The target was spore germination protein B3 from Pelotomaculum propionicicum. Its site was a helical face, partly hydrophobic and partly charged, together with neighboring residues. The binder was an antibody Fv, numbered here sequentially along each chain. All structures and binding changes came from a model's predictions, not from measurement.

Target sequence: MSIDITRSSTEVEPQYDGDSVWFNVNIDLEGDLLEQQSAENILEREVRKAIEEKIAGEVEEKVGIALEKAQREYGVDVFDFGVAFHQKYPGEWKELKGHWDEVFSNAEVNLTVEAHLRRSGLQGRRTAEK

Starting design: VH: QVQLQQSGAELMKPGASVKISCKSTGYTFTKYYMEWIKQRPGHGLEWIGEIDPKNGETNYNEKFKGKATFTADTSSNTAYMQLSSLTFEDSAVYYCARRLGKPSDRDLAYWGQGTSVTVSS VL: DIVMTQSPSSLSASLGGRVTITCKASQDIYNFLGWYQHRPGKGPRLLIHYADKLEPGIPSRFSGGGSGRDYSFNISNLEPEDIATYYCLQVVLAPTFGGGTKLEIK

The predicted pose of the binder on its target:
Amino acid sequence: MSIDITRSSTEVEPQYDGDSVWFNVNIDLEGDLLEQQSAENILEREVRKAIEEKIAGEVEEKVGIALEKAQREYGVDVFDFGVAFHQKYPGEWKELKGHWDEVFSNAEVNLTVEAHLRRSGLQGRRTAEK
Amino acid sequence: QVQLQQSGAELMKPGASVKISCKSTGYTFTKYYMEWIKQRPGHGLEWIGEIDPKNGETNYNEKFKGKATFTADTSSNTAYMQLSSLTFEDSAVYYCARRLGKPSDRDLAYWGQGTSVTVSS
Amino acid sequence: DIVMTQSPSSLSASLGGRVTITCKASQDIYNFLGWYQHRPGKGPRLLIHYADKLEPGIPSRFSGGGSGRDYSFNISNLEPEDIATYYCLQVVLAPTFGGGTKLEIK
């Protein structure tokens, strides 16, 4: 099964209670099923749901590996979670920014991934060239 | 160490009902659907249906609606299947099974040892 | 319901040899297919999920492949413990098994 991810968006919501920092991360994906397979199966709601769940699960696993590598192996906020924290908690950022990589490395990340298939190339409309 | 322990063999008469148990250990019972499968000699394997132990919701194979009834007891981590109005065609080995770990993984990774039901006059 | 047509229904092969079992689905199942080994007196054992993902602890002489409607399962270097009935199962919709393949080694 071949999937072309056509759009993604990520929302990072920092949380801070005075003691602990954590993040709620929401990833929304949109993709197309490539034409090597029958479009008939894509029209069925239950098949679409099964595929969407599989895509979301695979992305969640890959993102989790990348997060663990950044937090535990590198100890560096390569995802710029600090930008989101600074925007939401500007006062508290002044106190934490000096050791932000340590704060990031110890923060809990609650990851949610949702995936949505678009209509197939045989039965859907496309407005983009190439 | 996920384990599914099923109740013992049953010898039944036509028209009777039988209830098979499947006791779960080694995992959180309410997090996974419990699946039921029938194996008749010479007929391979058939999926009967499933139950969500968290809320008691069920999905039945159309072939088995009216024949099989699922329940789950979260206090004992035990799922049950009742077969009603038994006929000779209900003579089979019945399995409970649990899905592989993640919700997106629907394959049946953990199986009970099987319960033989024999219907004879 | 999705009909799974499994071939052959029985096989006889030599130790150390190789066998191939196929399943054809009545519609695309998008690799939502598992392969199971069933020995008499025991519950079935999951060998491969999602068409080609070998389960932990399963020897690498077992493999799976295919896509769309057409899937295959291979055993190489056959050993006496491989005597069993093998099944495919699709799980994209209400699960349905193939008819099974009884493997004997002679």

Initially, the light chain covered the target's hydrophobic V47, A50 and I51, while CDR-H3, the third heavy-chain binding loop, formed salt bridges with target E53, K54 and E61.

## Round 1: light Q27Y and Y30L

In CDR-L1, Q27 only grazed the target, whereas Y30 packed against target residues including L33, V47 and I51 and hydrogen-bonded to the S38 backbone. With both mutations, the modelled interface deteriorated. Light Y27 gained hydrogen bonds to target N41 and E44, but light L30 reached only Q37 and I51. Losing tyrosine's broad packing probably outweighed the gain.

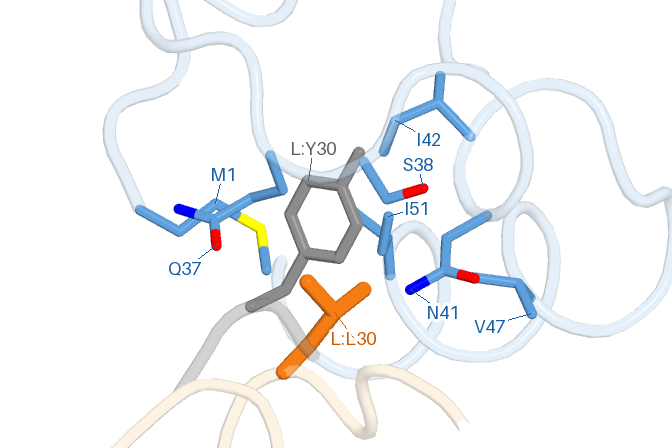
Light Y30L near target V47 and I51, with the old side chain gray, the new orange and target residues blue. Here and below, any dashes link polar atoms that lie close in one sampled model; the description keeps to bonds found in a majority of the models.

## Round 2: heavy R106L and light Y30I

Heavy R106, in CDR-H3, lay against target A50 and formed a salt bridge with E53. Replacing it with leucine, and light Y30 with isoleucine, was predicted to destabilize the complex greatly. No reliable pose emerged, but lost charge pairing and aromatic packing were both plausible causes.

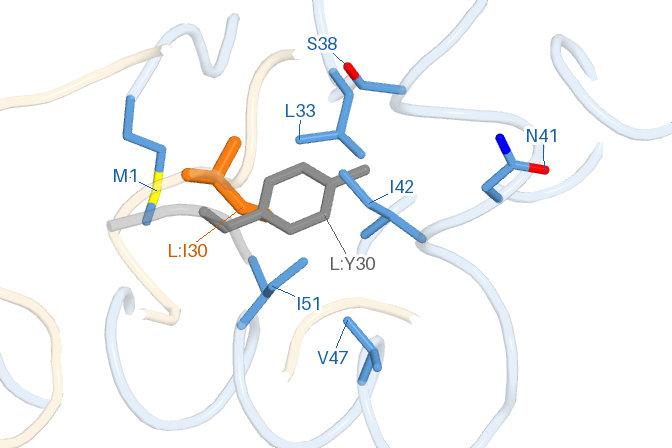
Light Y30I near target L33, V47 and I51.

## Round 3: heavy R106S and light F32I

Serine replaced the same arginine, and isoleucine replaced light F32, which rested on target A50, I51 and K54. The pair was computed to be highly unfavorable. The binder's placement was uncertain, though both smaller side chains may have covered the helix poorly.

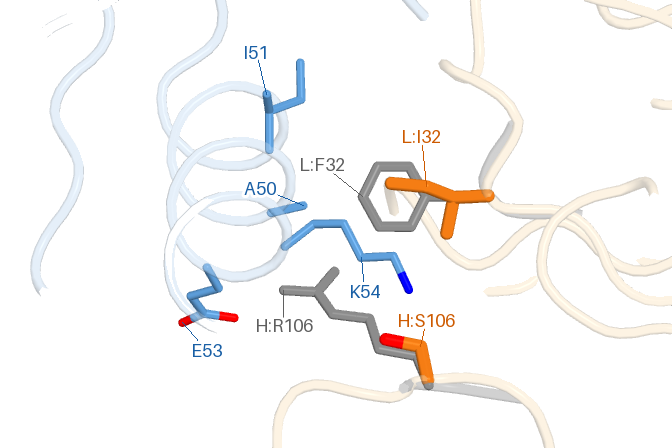
Light F32I and heavy R106S, overlaid on the earlier pose, beside target A50, I51, E53 and K54.

## Round 4: light D28S and F32W

Light D28, whose backbone hydrogen-bonded to target N41, became serine, while F32 grew to tryptophan. The modelled interface deteriorated sharply, leaving no trustworthy pose. The larger ring may have crowded the helix, but its effect was not isolated.

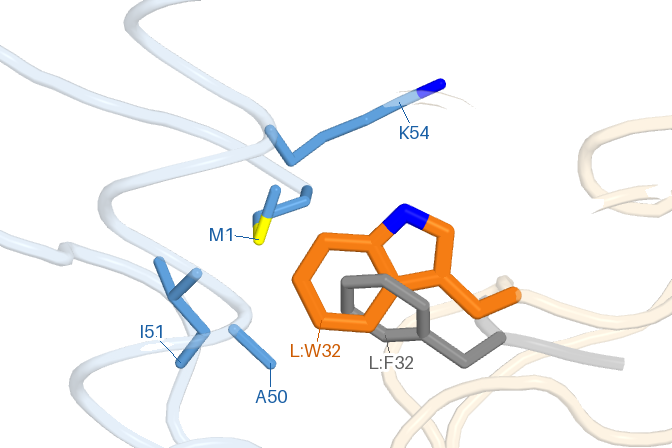
Light F32W near target A50, I51 and K54.

## Round 5: heavy R106H and light Y30V

These mutations replaced the arginine paired with target E53 and the tyrosine covering V47 and I51. They were predicted to destabilize the complex severely. No dependable contacts emerged, but short, mostly neutral histidine seemed a poor substitute for arginine, as did valine for a broad ring.

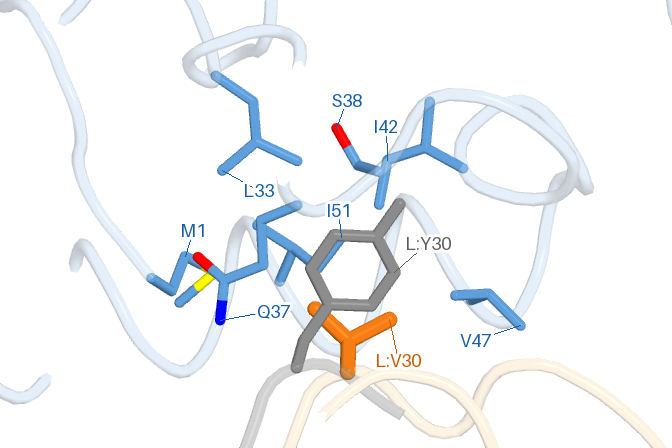
Light Y30V near target L33, V47 and I51.

## Round 6: heavy R106A and light L93V

Light L93, in CDR-L3, packed against target E46 and V47. Shortening both it and heavy R106 was computed to be strongly unfavorable. The pose was unresolved; alanine could not keep the salt bridge, and valine may also have cost packing.

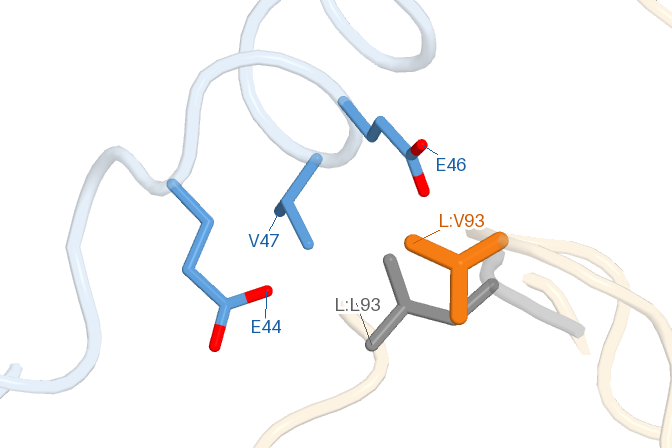
Light L93V near target E44, E46 and V47.

## Round 7: heavy S104G and light F32I

Heavy S104 touched target E53, close to the patch under light F32. With glycine and isoleucine in their places, the modelled interface deteriorated greatly. No pose could be trusted, so a looser loop and lost ring packing remained only possible explanations.

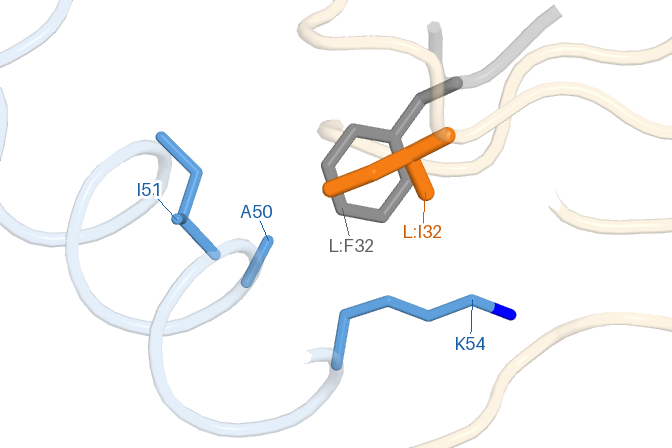
Light F32I near target A50, I51 and K54.

## Round 8: light N31D and Y50F

In the starting design, still the running best, light N31 brushed target M1, and Y50 in CDR-L2 lay against target K54. The mutations were predicted to stabilize the complex, and both were carried forward.

Light D31 packed against M1 and hydrogen-bonded to its backbone, while light F50 touched both M1 and K54. Aspartate may have suited the target's positively charged amino terminus, and phenylalanine its nonpolar methionine side chain. Neither mutation was tested alone.

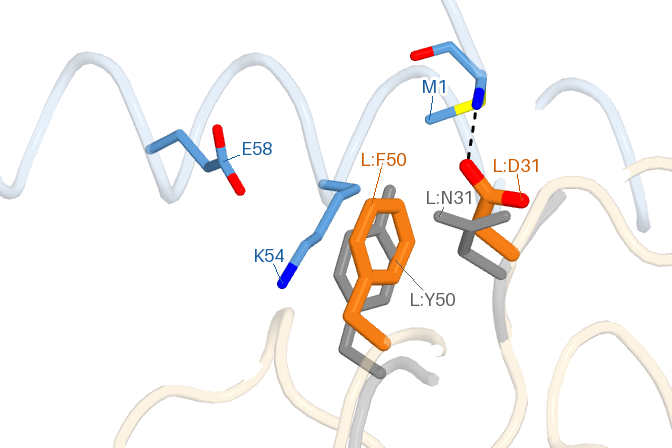
Light Y50F and N31D near target M1, K54 and E58.

## Round 9: heavy R106P and light D31E

Proline replaced the arginine paired with target E53, and glutamate replaced the aspartate holding target M1. Against the new running best, this was computed to be very unfavorable. Light E31 preserved the M1 contacts, whereas heavy P106 made no lasting contact. Loss of the arginine, perhaps compounded by proline's backbone constraint, was the likelier cause.

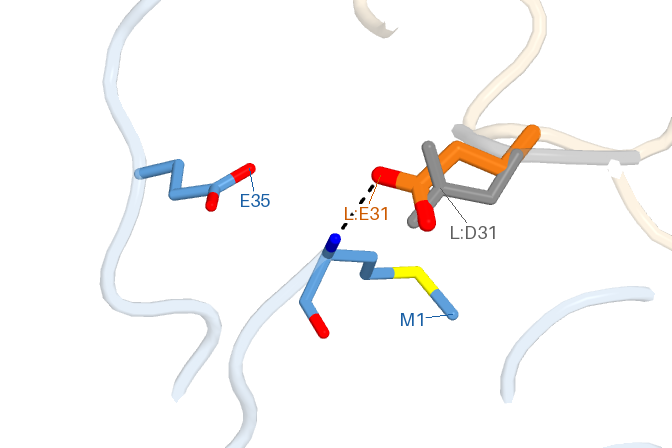
Light D31E near target M1 and E35.

## Round 10: heavy P103Y and light D28S

In the running best, heavy P103 had no consistent target contact, and light D28 hydrogen-bonded to target Q36. Mutating both left the modelled interface about as good as before, and neither change was kept. Heavy Y103 merely grazed target E53, and light S28 grazed Q37, suggesting that the Q36 bond mattered little.

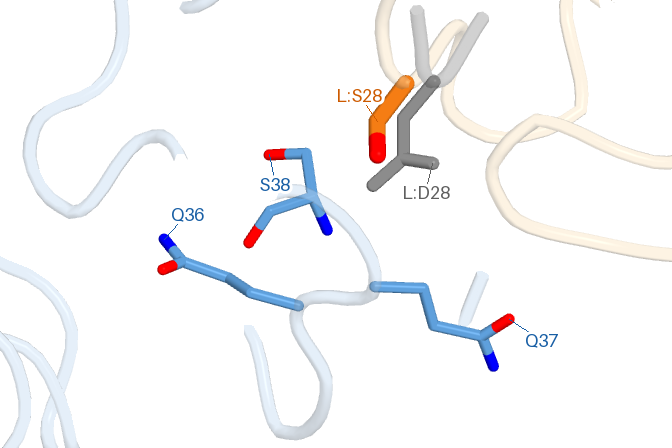
Light D28S near target Q36, Q37 and S38.

## Round 11: heavy P103Y and light A51T

Neither heavy P103 nor light A51, in CDR-L2, steadily touched the target. Their replacement was computed to be roughly neutral, so the running best stood. The tyrosine again only brushed target E53 and the threonine found no partner, which probably explained the lack of change.

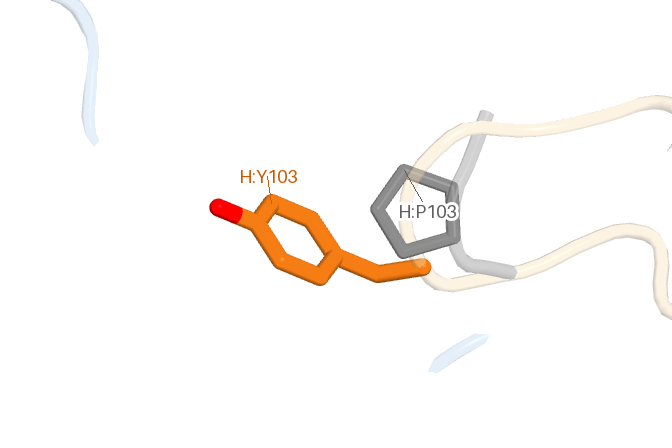
Heavy P103Y, with no target residue close enough to be drawn.

## Round 12: heavy S104M and light F32Y

These mutations enlarged the serine beside target E53 and added a hydroxyl to the ring over A50, I51 and K54. The modelled interface deteriorated sharply.

The binder shifted: heavy M104 met target G57, and light Y32 hydrogen-bonded to the A50 and K54 backbones but left I51. New salt bridges joined light D31 to target K54 and light K53 to target E61. However, heavy D105 lost its bridge to K54, and light Y30 lost target L33 and L43. The new polar contacts apparently could not repay those losses.

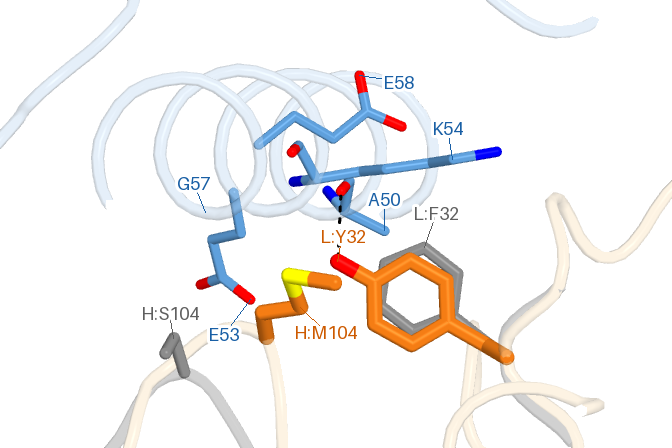
Light F32Y and heavy S104M near target A50, E53, K54 and G57, with the old binder overlaid on the new pose.

## Round 13: heavy K102P and P103Y

Heavy K102 hydrogen-bonded to the target G57 backbone and lay against E61, while P103 had no steady partner. Changing both was predicted to stabilize the complex, and this variant became the running best.

Heavy P102 gave up the lysine's contacts, but Y103 packed along target E53, A56, G57 and E60, hydrogen-bonding to E60 and the A56 and G57 backbones. The same tyrosine had done little in rounds 10 and 11, so the neighboring mutation probably shaped the loop or cleared room for the ring.

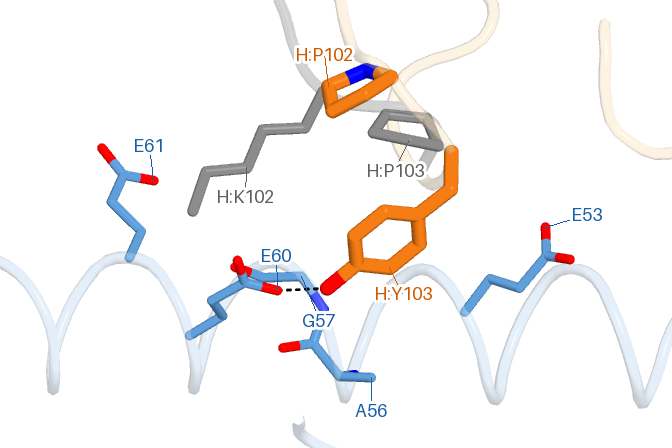
Heavy P103Y and K102P near target E53, A56, G57, E60 and E61.

## Round 14: heavy Y103N and light V92Y

Asparagine replaced the tyrosine lying along the helix, and tyrosine replaced light V92, which touched target V47 from CDR-L3. The combination was computed to be highly unfavorable and gave no reliable pose. Lost ring packing, crowding near V47, or both could have been responsible.

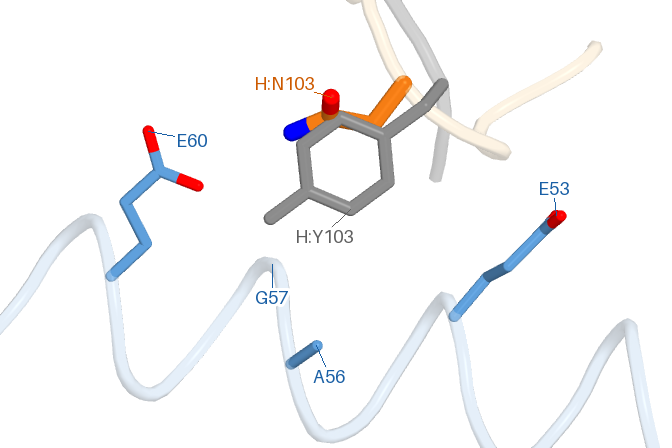
Heavy Y103N, overlaid on the earlier pose, beside target E53, A56, G57 and E60.

## Round 15: heavy S104R and light F32Y

The serine against target E53 became arginine, and the phenylalanine over A50, I51 and K54 became tyrosine. Together they were predicted to destabilize the complex greatly. New contacts could not be assigned, but as in round 12, extra bulk or the added hydroxyl may have disturbed the fit.

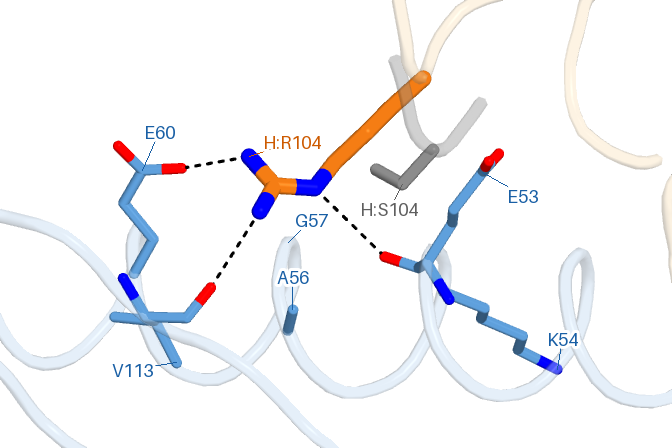
Heavy S104R near target E53, K54 and G57.

## What the predictions favored

The best design came from round 13 and carried light N31D and Y50F with heavy K102P and P103Y. Its interface was confidently modelled and far improved over the start.

Final design: VH: QVQLQQSGAELMKPGASVKISCKSTGYTFTKYYMEWIKQRPGHGLEWIGEIDPKNGETNYNEKFKGKATFTADTSSNTAYMQLSSLTFEDSAVYYCARRLGPYSDRDLAYWGQGTSVTVSS VL: DIVMTQSPSSLSASLGGRVTITCKASQDIYDFLGWYQHRPGKGPRLLIHFADKLEPGIPSRFSGGGSGRDYSFNISNLEPEDIATYYCLQVVLAPTFGGGTKLEIK

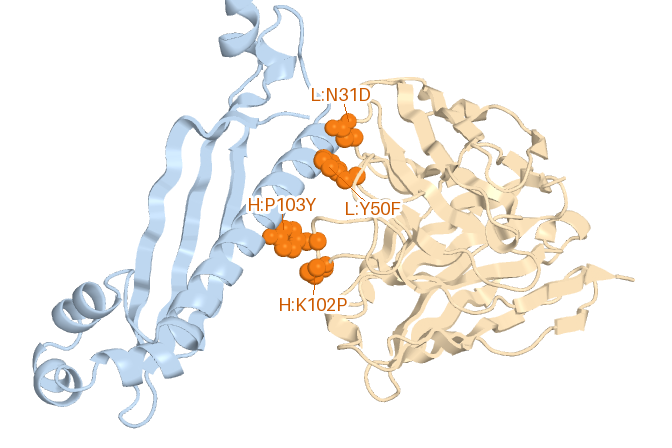
The final complex, with the target pale blue, the binder pale orange and mutated side chains as orange spheres.

On the light chain, the predictions favored aromatic Y30 and F32 over the target's hydrophobic V47, A50 and I51, with aliphatic V92 and L93 beside V47. An acidic residue at light 31 and phenylalanine at light 50 suited target M1. On the heavy chain, they favored D105 and R106 opposite target K54 and E53, a small serine at 104, and Y103 preceded by proline, reaching target A56, G57 and E60.

They argued against replacing heavy R106, trading the rings at light 30, light 32 or heavy 103 for smaller side chains, enlarging light 32 or 92, shortening light 93, or resizing heavy 104. Because mutations always came in pairs, each single-position preference remained an inference.